How do you hold on to a protein along the edge of a strand? Backbone hydrogen bonds can line a partner up, but water competes for them, and the side chains must suit a mix of greasy and polar neighbours. That was the problem posed by our target, Gp37 from Pseudoalteromonas.

Here was the target: MSLSAYLRAVRDKLSDTFTDLRECELHPGTVNSTELERIGAATPSMLVTLGYVEPPQYIHEGYDRAVIPMVYIITGGNADQQLDDAVNFVDGITQLIEGDGFGYELAHSASDIAAKNLFTTATGRHATSLWVVRWRQLVRYVEPQAPAEPVPTDLYIGIAPEIGADHEPDYTQVTP

And here was the starting 72-residue minibinder: MIIDIKKRSDGRWLVIARFDNGSEYPFIVSEKKIKAAILYFLYILTKGRHLKLRADVIPEEDGLRIVFTEIR

Predicted starting complex, target first:
Amino acid sequence: MSLSAYLRAVRDKLSDTFTDLRECELHPGTVNSTELERIGAATPSMLVTLGYVEPPQYIHEGYDRAVIPMVYIITGGNADQQLDDAVNFVDGITQLIEGDGFGYELAHSASDIAAKNLFTTATGRHATSLWVVRWRQLVRYVEPQAPAEPVPTDLYIGIAPEIGADHEPDYTQVTP
Amino acid sequence: MIIDIKKRSDGRWLVIARFDNGSEYPFIVSEKKIKAAILYFLYILTKGRHLKLRADVIPEEDGLRIVFTEIR
Repeated sequence: MSLSAYLRAVRDKLSDTFTDLRECELHPGTVNSTELERIGAATPSMLVTLGYVEPPQYIHEGYDRAVIPMVYIITGGNADQQLDDAVNFVDGITQLIEGDGFGYELAHSASDIAAKNLFTTATGRHATSLWVVRWRQLVRYVEPQAPAEPVPTDLYIGIAPEIGADHEPDYTQVTP
Repeated sequence: MIIDIKKRSDGRWLVIARFDNGSEYPFIVSEKKIKAAILYFLYILTKGRHLKLRADVIPEEDGLRIVFTEIR
């Protein structure tokens, strides 16, 4: 599974869910004024990118990774429409991401969900509002990796009821 | 650290680690990956240090509880 496939799954679910979007595409990074001029003619729109990826935490047959997607929301119309549409999309995205790993197995539900109005412009040919929604999602790589690394421990296993300080001779040393 | 291992109705296994600082880390895995989940939590617990650990295995109705105690 790849992060590229993850982003496409996010884009596809947004597009399938919000059928009134004029544009819903992947974006390589920061949205600038030239891009806003282009998109302002085709509102409402969403642009999807990956804001951050944390280092992997390895497990026996794979790893967990936190990913931080970002969805730019561009709305138009009068001031009330710009705001109402933007906050309705924020609410919709918050519900849409609940419990969905976008192709990954979830190690943890989406968290740290935040939305911010980045700016509003009345200048140029189109009045627009730009918002961003981001969240943190801990996903699990489903394919096995190499065998687990040896854990540096002397491990002594006891099985109830033969456990506790009075049962030290009953423990078995194992290599984890 | 305490690891609880419980069989779910869907045939997969819930493996939860509870650390002494109150942190909880749940995994849902197939049976063949239970060992991998336990080793992952042991790796986190050791943090690259060589530890001596006692593991008390307590059978339960739908699984196991394993209580890890550092000795010495």

Every structure and outcome here was computed, and none was measured in the lab. At the start, binder residues Leu51 to Val57, in the fourth strand, paired with the target from Pro152 to Ala160. A script chose the swaps, always building on the best design so far, the baseline.

## Variant 1: A36D and Y40D

Predicted binding after A36D and Y40D was better than that of the starting design. Neither Ala36 nor Tyr40, in the binder's helix, had touched the target steadily. Now the pose shifted: Asp36 met target Gln145 and Ala146, and Asp40 hydrogen-bonded to target Ser4 and the backbone of Leu3 and Ser4. Those residues begin a helix, whose free amide groups probably welcomed a carboxylate. Both swaps were carried forward, with their contributions unseparated.

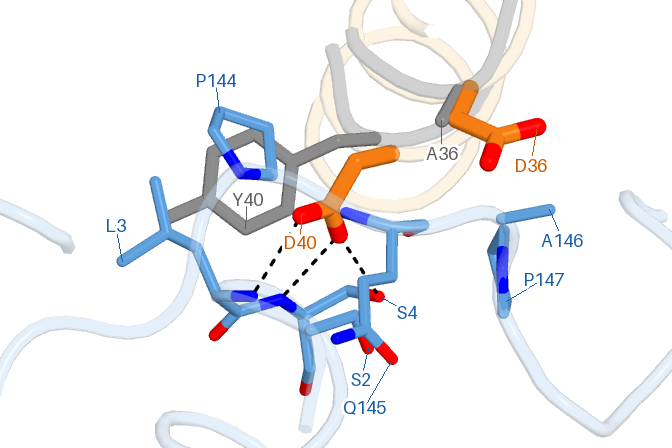
Y40D and A36D near target Leu3, Ser4 and Gln145, with the old binder laid onto the new pose, old side chains gray, new ones orange and target residues blue. In every panel, a dashed line is a polar contact in that particular model; the text goes by what most predictions agree on, which may be fewer bonds.

## Variant 2: H50T

Next came H50T, and binding dropped, according to the model. His50, in the binder loop before the pairing strand, had rested against target Pro152, Thr153 and Asp154 and hydrogen-bonded to that aspartate. Threonine offered only backbone pairing with Pro152, presumably being too short to reach Asp154. The baseline stood.

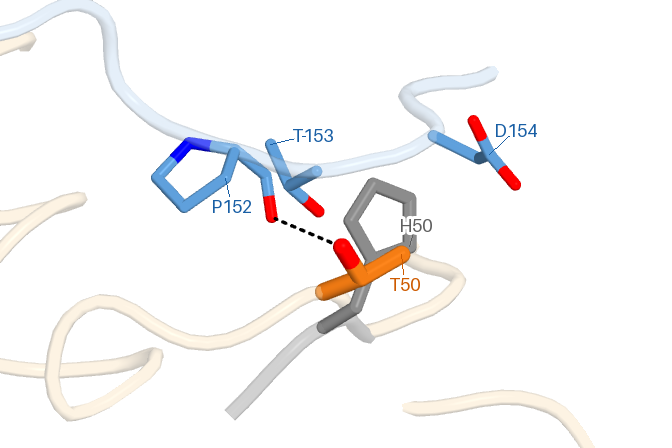
H50T beside target Pro152, Thr153 and Asp154.

## Variant 3: D56F

With D56F engineered in, the target was predicted to find the binder a far looser partner. Asp56, in the pairing strand, had touched target Ile163 and hydrogen-bonded to Tyr171. Phenylalanine cannot make that bond and needs more room, either of which could have mattered, but the complex was too uncertain to show new contacts. Asp56 stayed.

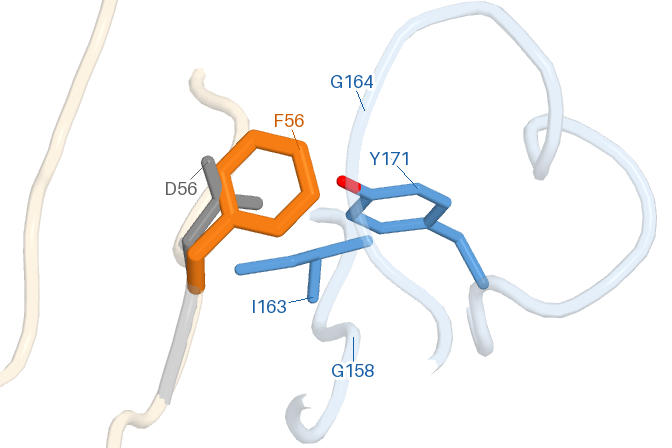
D56F laid onto the earlier pose, near target Ile163 and Tyr171.

## Variant 4: L51S

When L51S was made, predicted binding went up sharply. Leucine, at the start of the pairing strand, had engaged target Pro152, Thr153 and Asp154 through its backbone alone. Serine preserved those bonds and added its own to Thr153, so a small hydroxyl seemed to suit this polar neighbour.

Elsewhere, binder Phe27 gained contact with target Glu143, and binder Phe41 with target Leu3, while some other contacts lapsed, so the benefit may not have been purely local. This variant became the baseline.

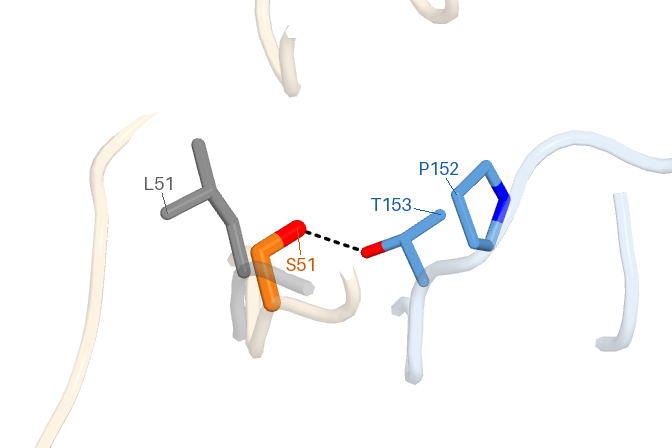
L51S beside target Pro152 and Thr153.

## Variant 5: D40Y and Y43R

Together, D40Y and Y43R made modelled binding far weaker. In the binder's helix, Asp40 had bonded to target Leu3, Ser4 and Gln145, while Tyr43 lay among target Arg8, Pro147 and Val151 and bonded to Glu149. No reliable complex emerged. Losing the carboxylate or bringing a positive charge near Arg8 could each have hurt, and neither swap was kept.

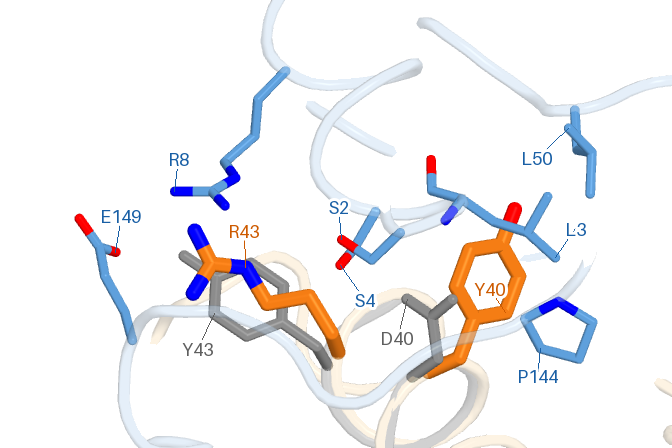
D40Y and Y43R laid onto the earlier pose, near target Ser4, Arg8 and Glu149.

## Variant 6: D40G

Bearing D40G, the binder was predicted to bind far less strongly. Glycine removed the side chain that had held the start of the target's helix, and the binder could no longer be placed with confidence. Glycine may also have loosened the binder's own helix. The baseline was unchanged.

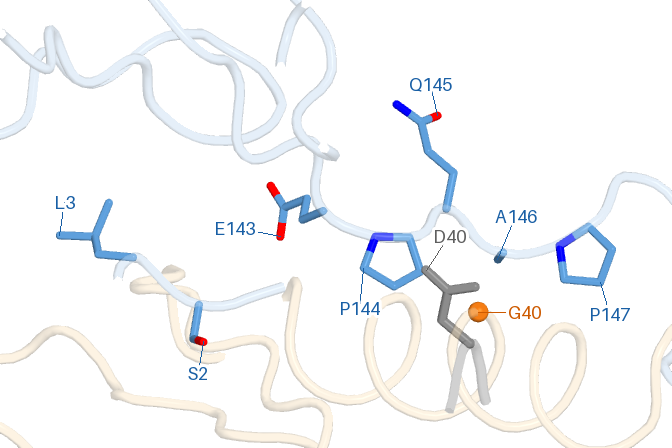
D40G near target Ser2, Leu3, Pro144 and Gln145.

## Variant 7: K47V and S51R

Computed binding after K47V and S51R was far worse than the baseline's. In the binder's loop, Val47 retained lysine's contacts with target Leu26 and Pro28 and added His27. Binder Arg51 kept the strand pairing but lost the side-chain bond to target Thr153. That fitted a preference for serine, though the valine could not be cleared of blame. Both were discarded.

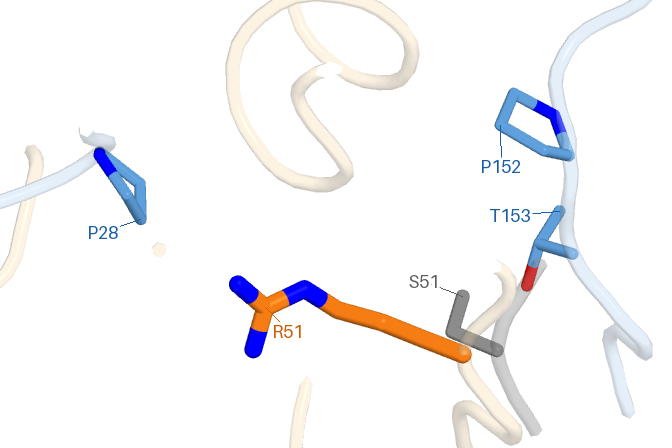
S51R with target Pro28, Pro152 and Thr153.

## Variant 8: L39V and K47I

L39V and K47I were tried, and modelled binding fell steeply. In the binder's helix, Leu39 had reached target Val151 and Pro176, whereas the shorter valine met Ala146. Binder Ile47 kept target Leu26 but let go of Pro28. Reduced nonpolar packing at either place might have been responsible, and the baseline remained.

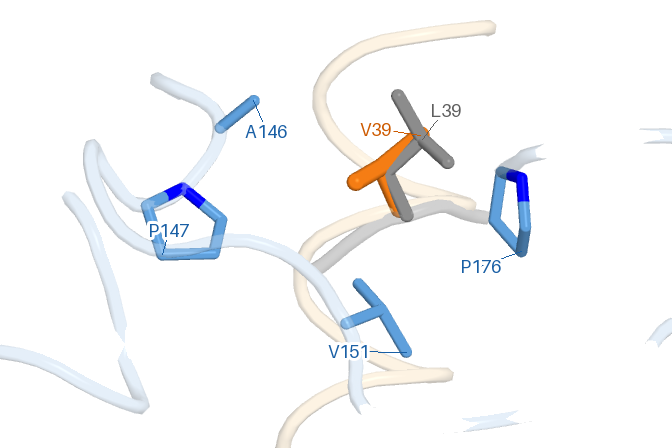
L39V among target Ala146, Val151 and Pro176.

## Variant 9: Y25E and D56A

Given Y25E and D56A, the binder was expected to be a much looser partner. Tyr25, in its third strand, had covered target Leu50, Gly51 and Val53, a largely nonpolar patch unlikely to favor glutamate. Alanine, meanwhile, could not replace binder Asp56's bond to target Tyr171. With no trustworthy pose, these explanations stayed tentative, and the pair was set aside.

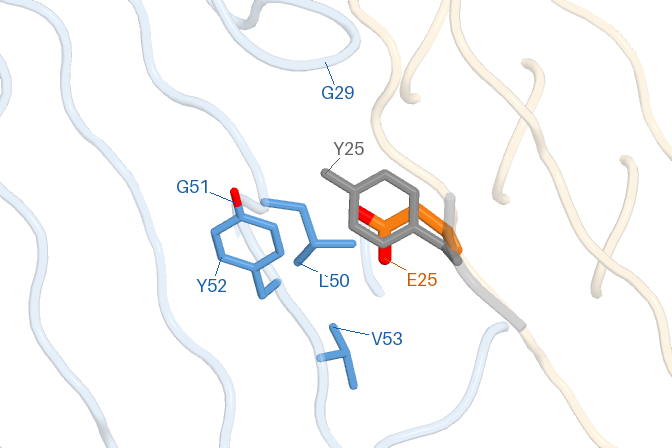
Y25E laid onto the earlier pose, near target Leu50, Gly51 and Val53.

## Variant 10: F41L and A55F

Once F41L and A55F were made, predicted binding went down a long way. Binder Phe55 kept alanine's strand pairing and contact with target Ile157, and spread onto Leu155, Tyr156 and Val174. But in the binder's helix, Leu41 lost phenylalanine's hold on target Leu3 and Pro144, and bonds to target Thr30 and Gly51 vanished elsewhere. The extra packing apparently did not compensate, and neither swap survived.

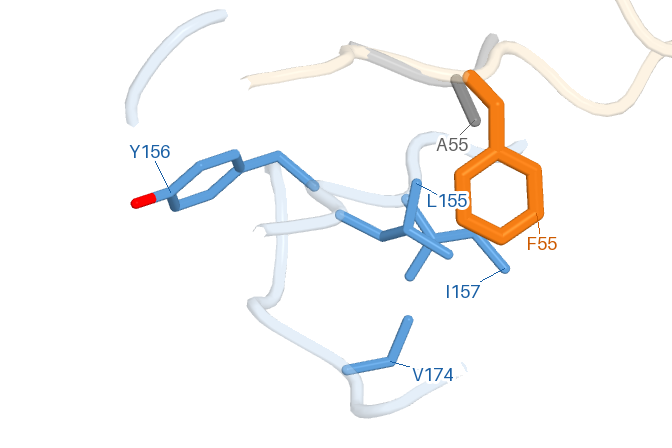
A55F against target Leu155, Tyr156, Ile157 and Val174.

## Variant 11: K52R

K52R made predicted binding weaker. At this position in the pairing strand, both lysine and arginine leaned on target Asp154, so the local contacts did not explain the result. Farther away, binder Tyr25 lost target Gly51, and binder Phe41 lost target Leu3. Lysine was retained.

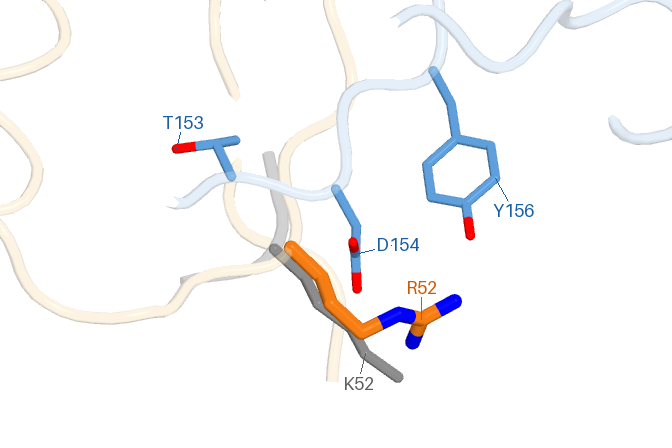
K52R beside target Thr153, Asp154 and Tyr156.

## Variant 12: H50S and P59R

Carrying H50S and P59R, the binder bound much less strongly in the model. Binder Ser50 only grazed target Pro152, without histidine's bond to Asp154. At the far end of the pairing strand, Arg59 lost proline's faint contact with target Ala160. The missing bond echoed H50T, although either swap could have contributed. Both were dropped.

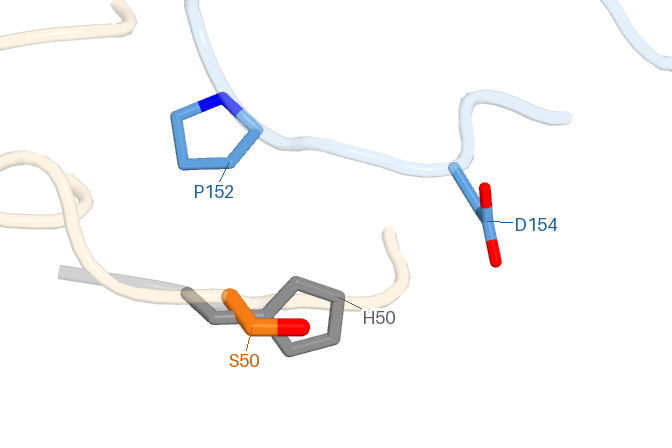
H50S near target Pro152 and Asp154.

## Variant 13: K47F and L53T

After K47F and L53T, predicted binding was worse than the baseline's. Binder Phe47 added target Leu7 and His27 to lysine's contacts. Binder Thr53 kept leucine's strand pairing, hydrogen-bonded to target Thr153 and touched Leu155. These local gains did not explain the decline, but losses elsewhere might have, including binder Ser23's bond to target Thr30. The baseline held.

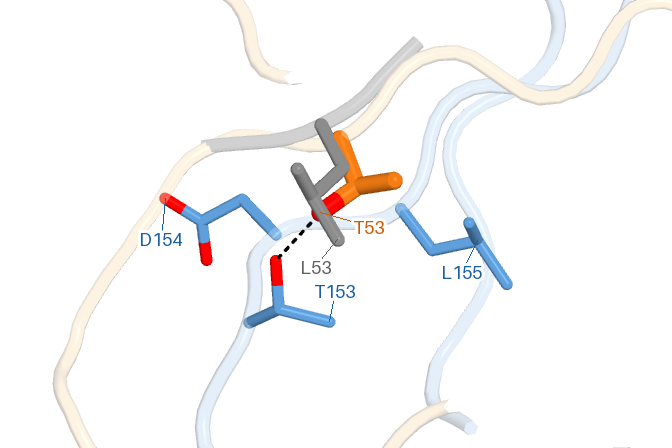
L53T beside target Thr153, Asp154 and Leu155.

## Variant 14: D36E and D40Y

D36E was tried with D40Y, and binding dropped heavily, by prediction. Binder Asp36 had sat against target Gln145 and Ala146, and glutamate kept its charge on a longer arm. Tyrosine again removed the charge facing the target's helix. No dependable pose resulted, so the effects could not be disentangled, and both aspartates stayed.

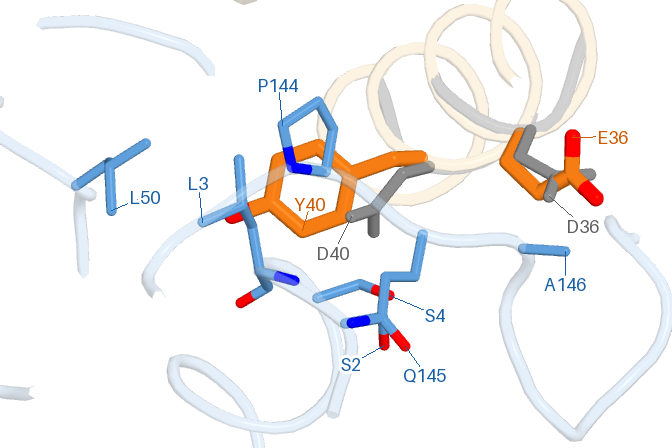
D36E and D40Y laid onto the earlier pose, near target Leu3, Ser4, Gln145 and Ala146.

## Variant 15: D40A

With D40A built in, the target was expected to find the binder a far looser partner. Binder Ala40 merely brushed target Pro144, Gln145 and Pro147, the aspartate's hydrogen bonds were gone, and the pose moved. Alanine suits helices well, so this pointed to the missing carboxylate as a problem shared with glycine. The swap was rejected.

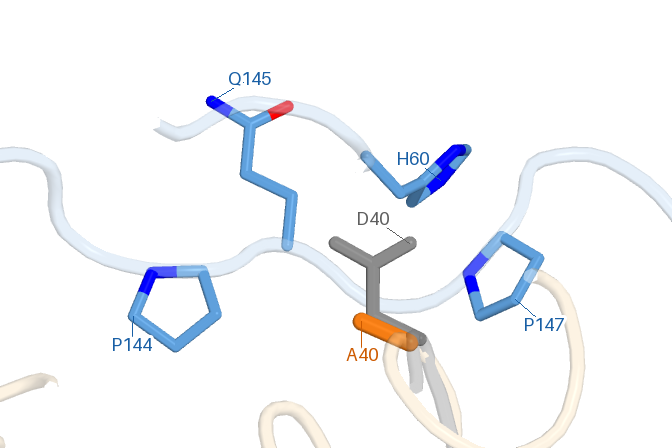
D40A near target Pro144, Gln145 and Pro147, with the old binder laid onto the new pose.

## Variant 16: D40Y

When D40Y was made alone, computed binding went down greatly. The restored tyrosine touched only target Pro144, the bonds to Leu3, Ser4 and Gln145 disappeared, and the binder shifted. Binder Asp36 and Ser51 were still present, so this isolated the value of Asp40, which was kept.

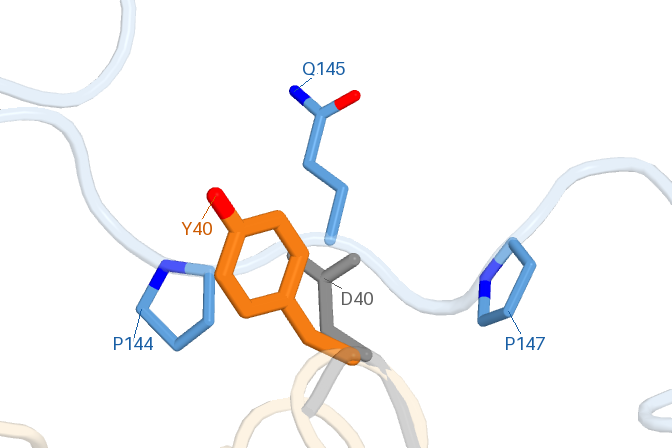
D40Y near target Pro144, Gln145 and Pro147, with the old binder laid onto the new pose.

## What the predictions favored

The best design was variant 4, carrying A36D, Y40D and L51S, with a confidently modelled interface and far better predicted binding than the start.

Its sequence was: MIIDIKKRSDGRWLVIARFDNGSEYPFIVSEKKIKDAILDFLYILTKGRHSKLRADVIPEEDGLRIVFTEIR

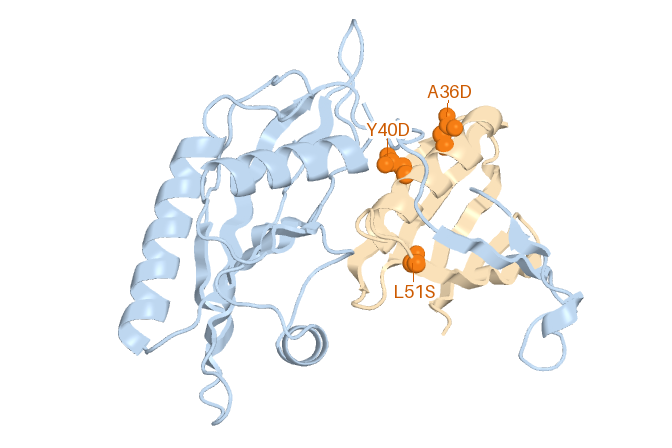
The whole final complex, with the target pale blue, the binder pale orange and the side chains changed by A36D, Y40D and L51S as orange spheres.

So what did this target want? The predictions favored a binder strand paired along target Pro152 to Ala160, supported by well-placed polar side chains: His50 for target Asp154, a small hydroxyl at binder position 51 for target Thr153, and Asp56 for target Tyr171. Most clearly, they favored binder Asp40 at the start of the target's helix. Aromatic or aliphatic packing from binder Tyr25, Leu39, Phe41 and Tyr43 also looked worth preserving, although these, like Asp36 and Lys47, were changed only alongside other residues.

The predictions argued against glycine, alanine or tyrosine at binder position 40, shorter side chains at 50, leucine at 51, arginine at 52 and phenylalanine at 56. They also discouraged gaining local contacts at the expense of those around target Thr30 and Gly51.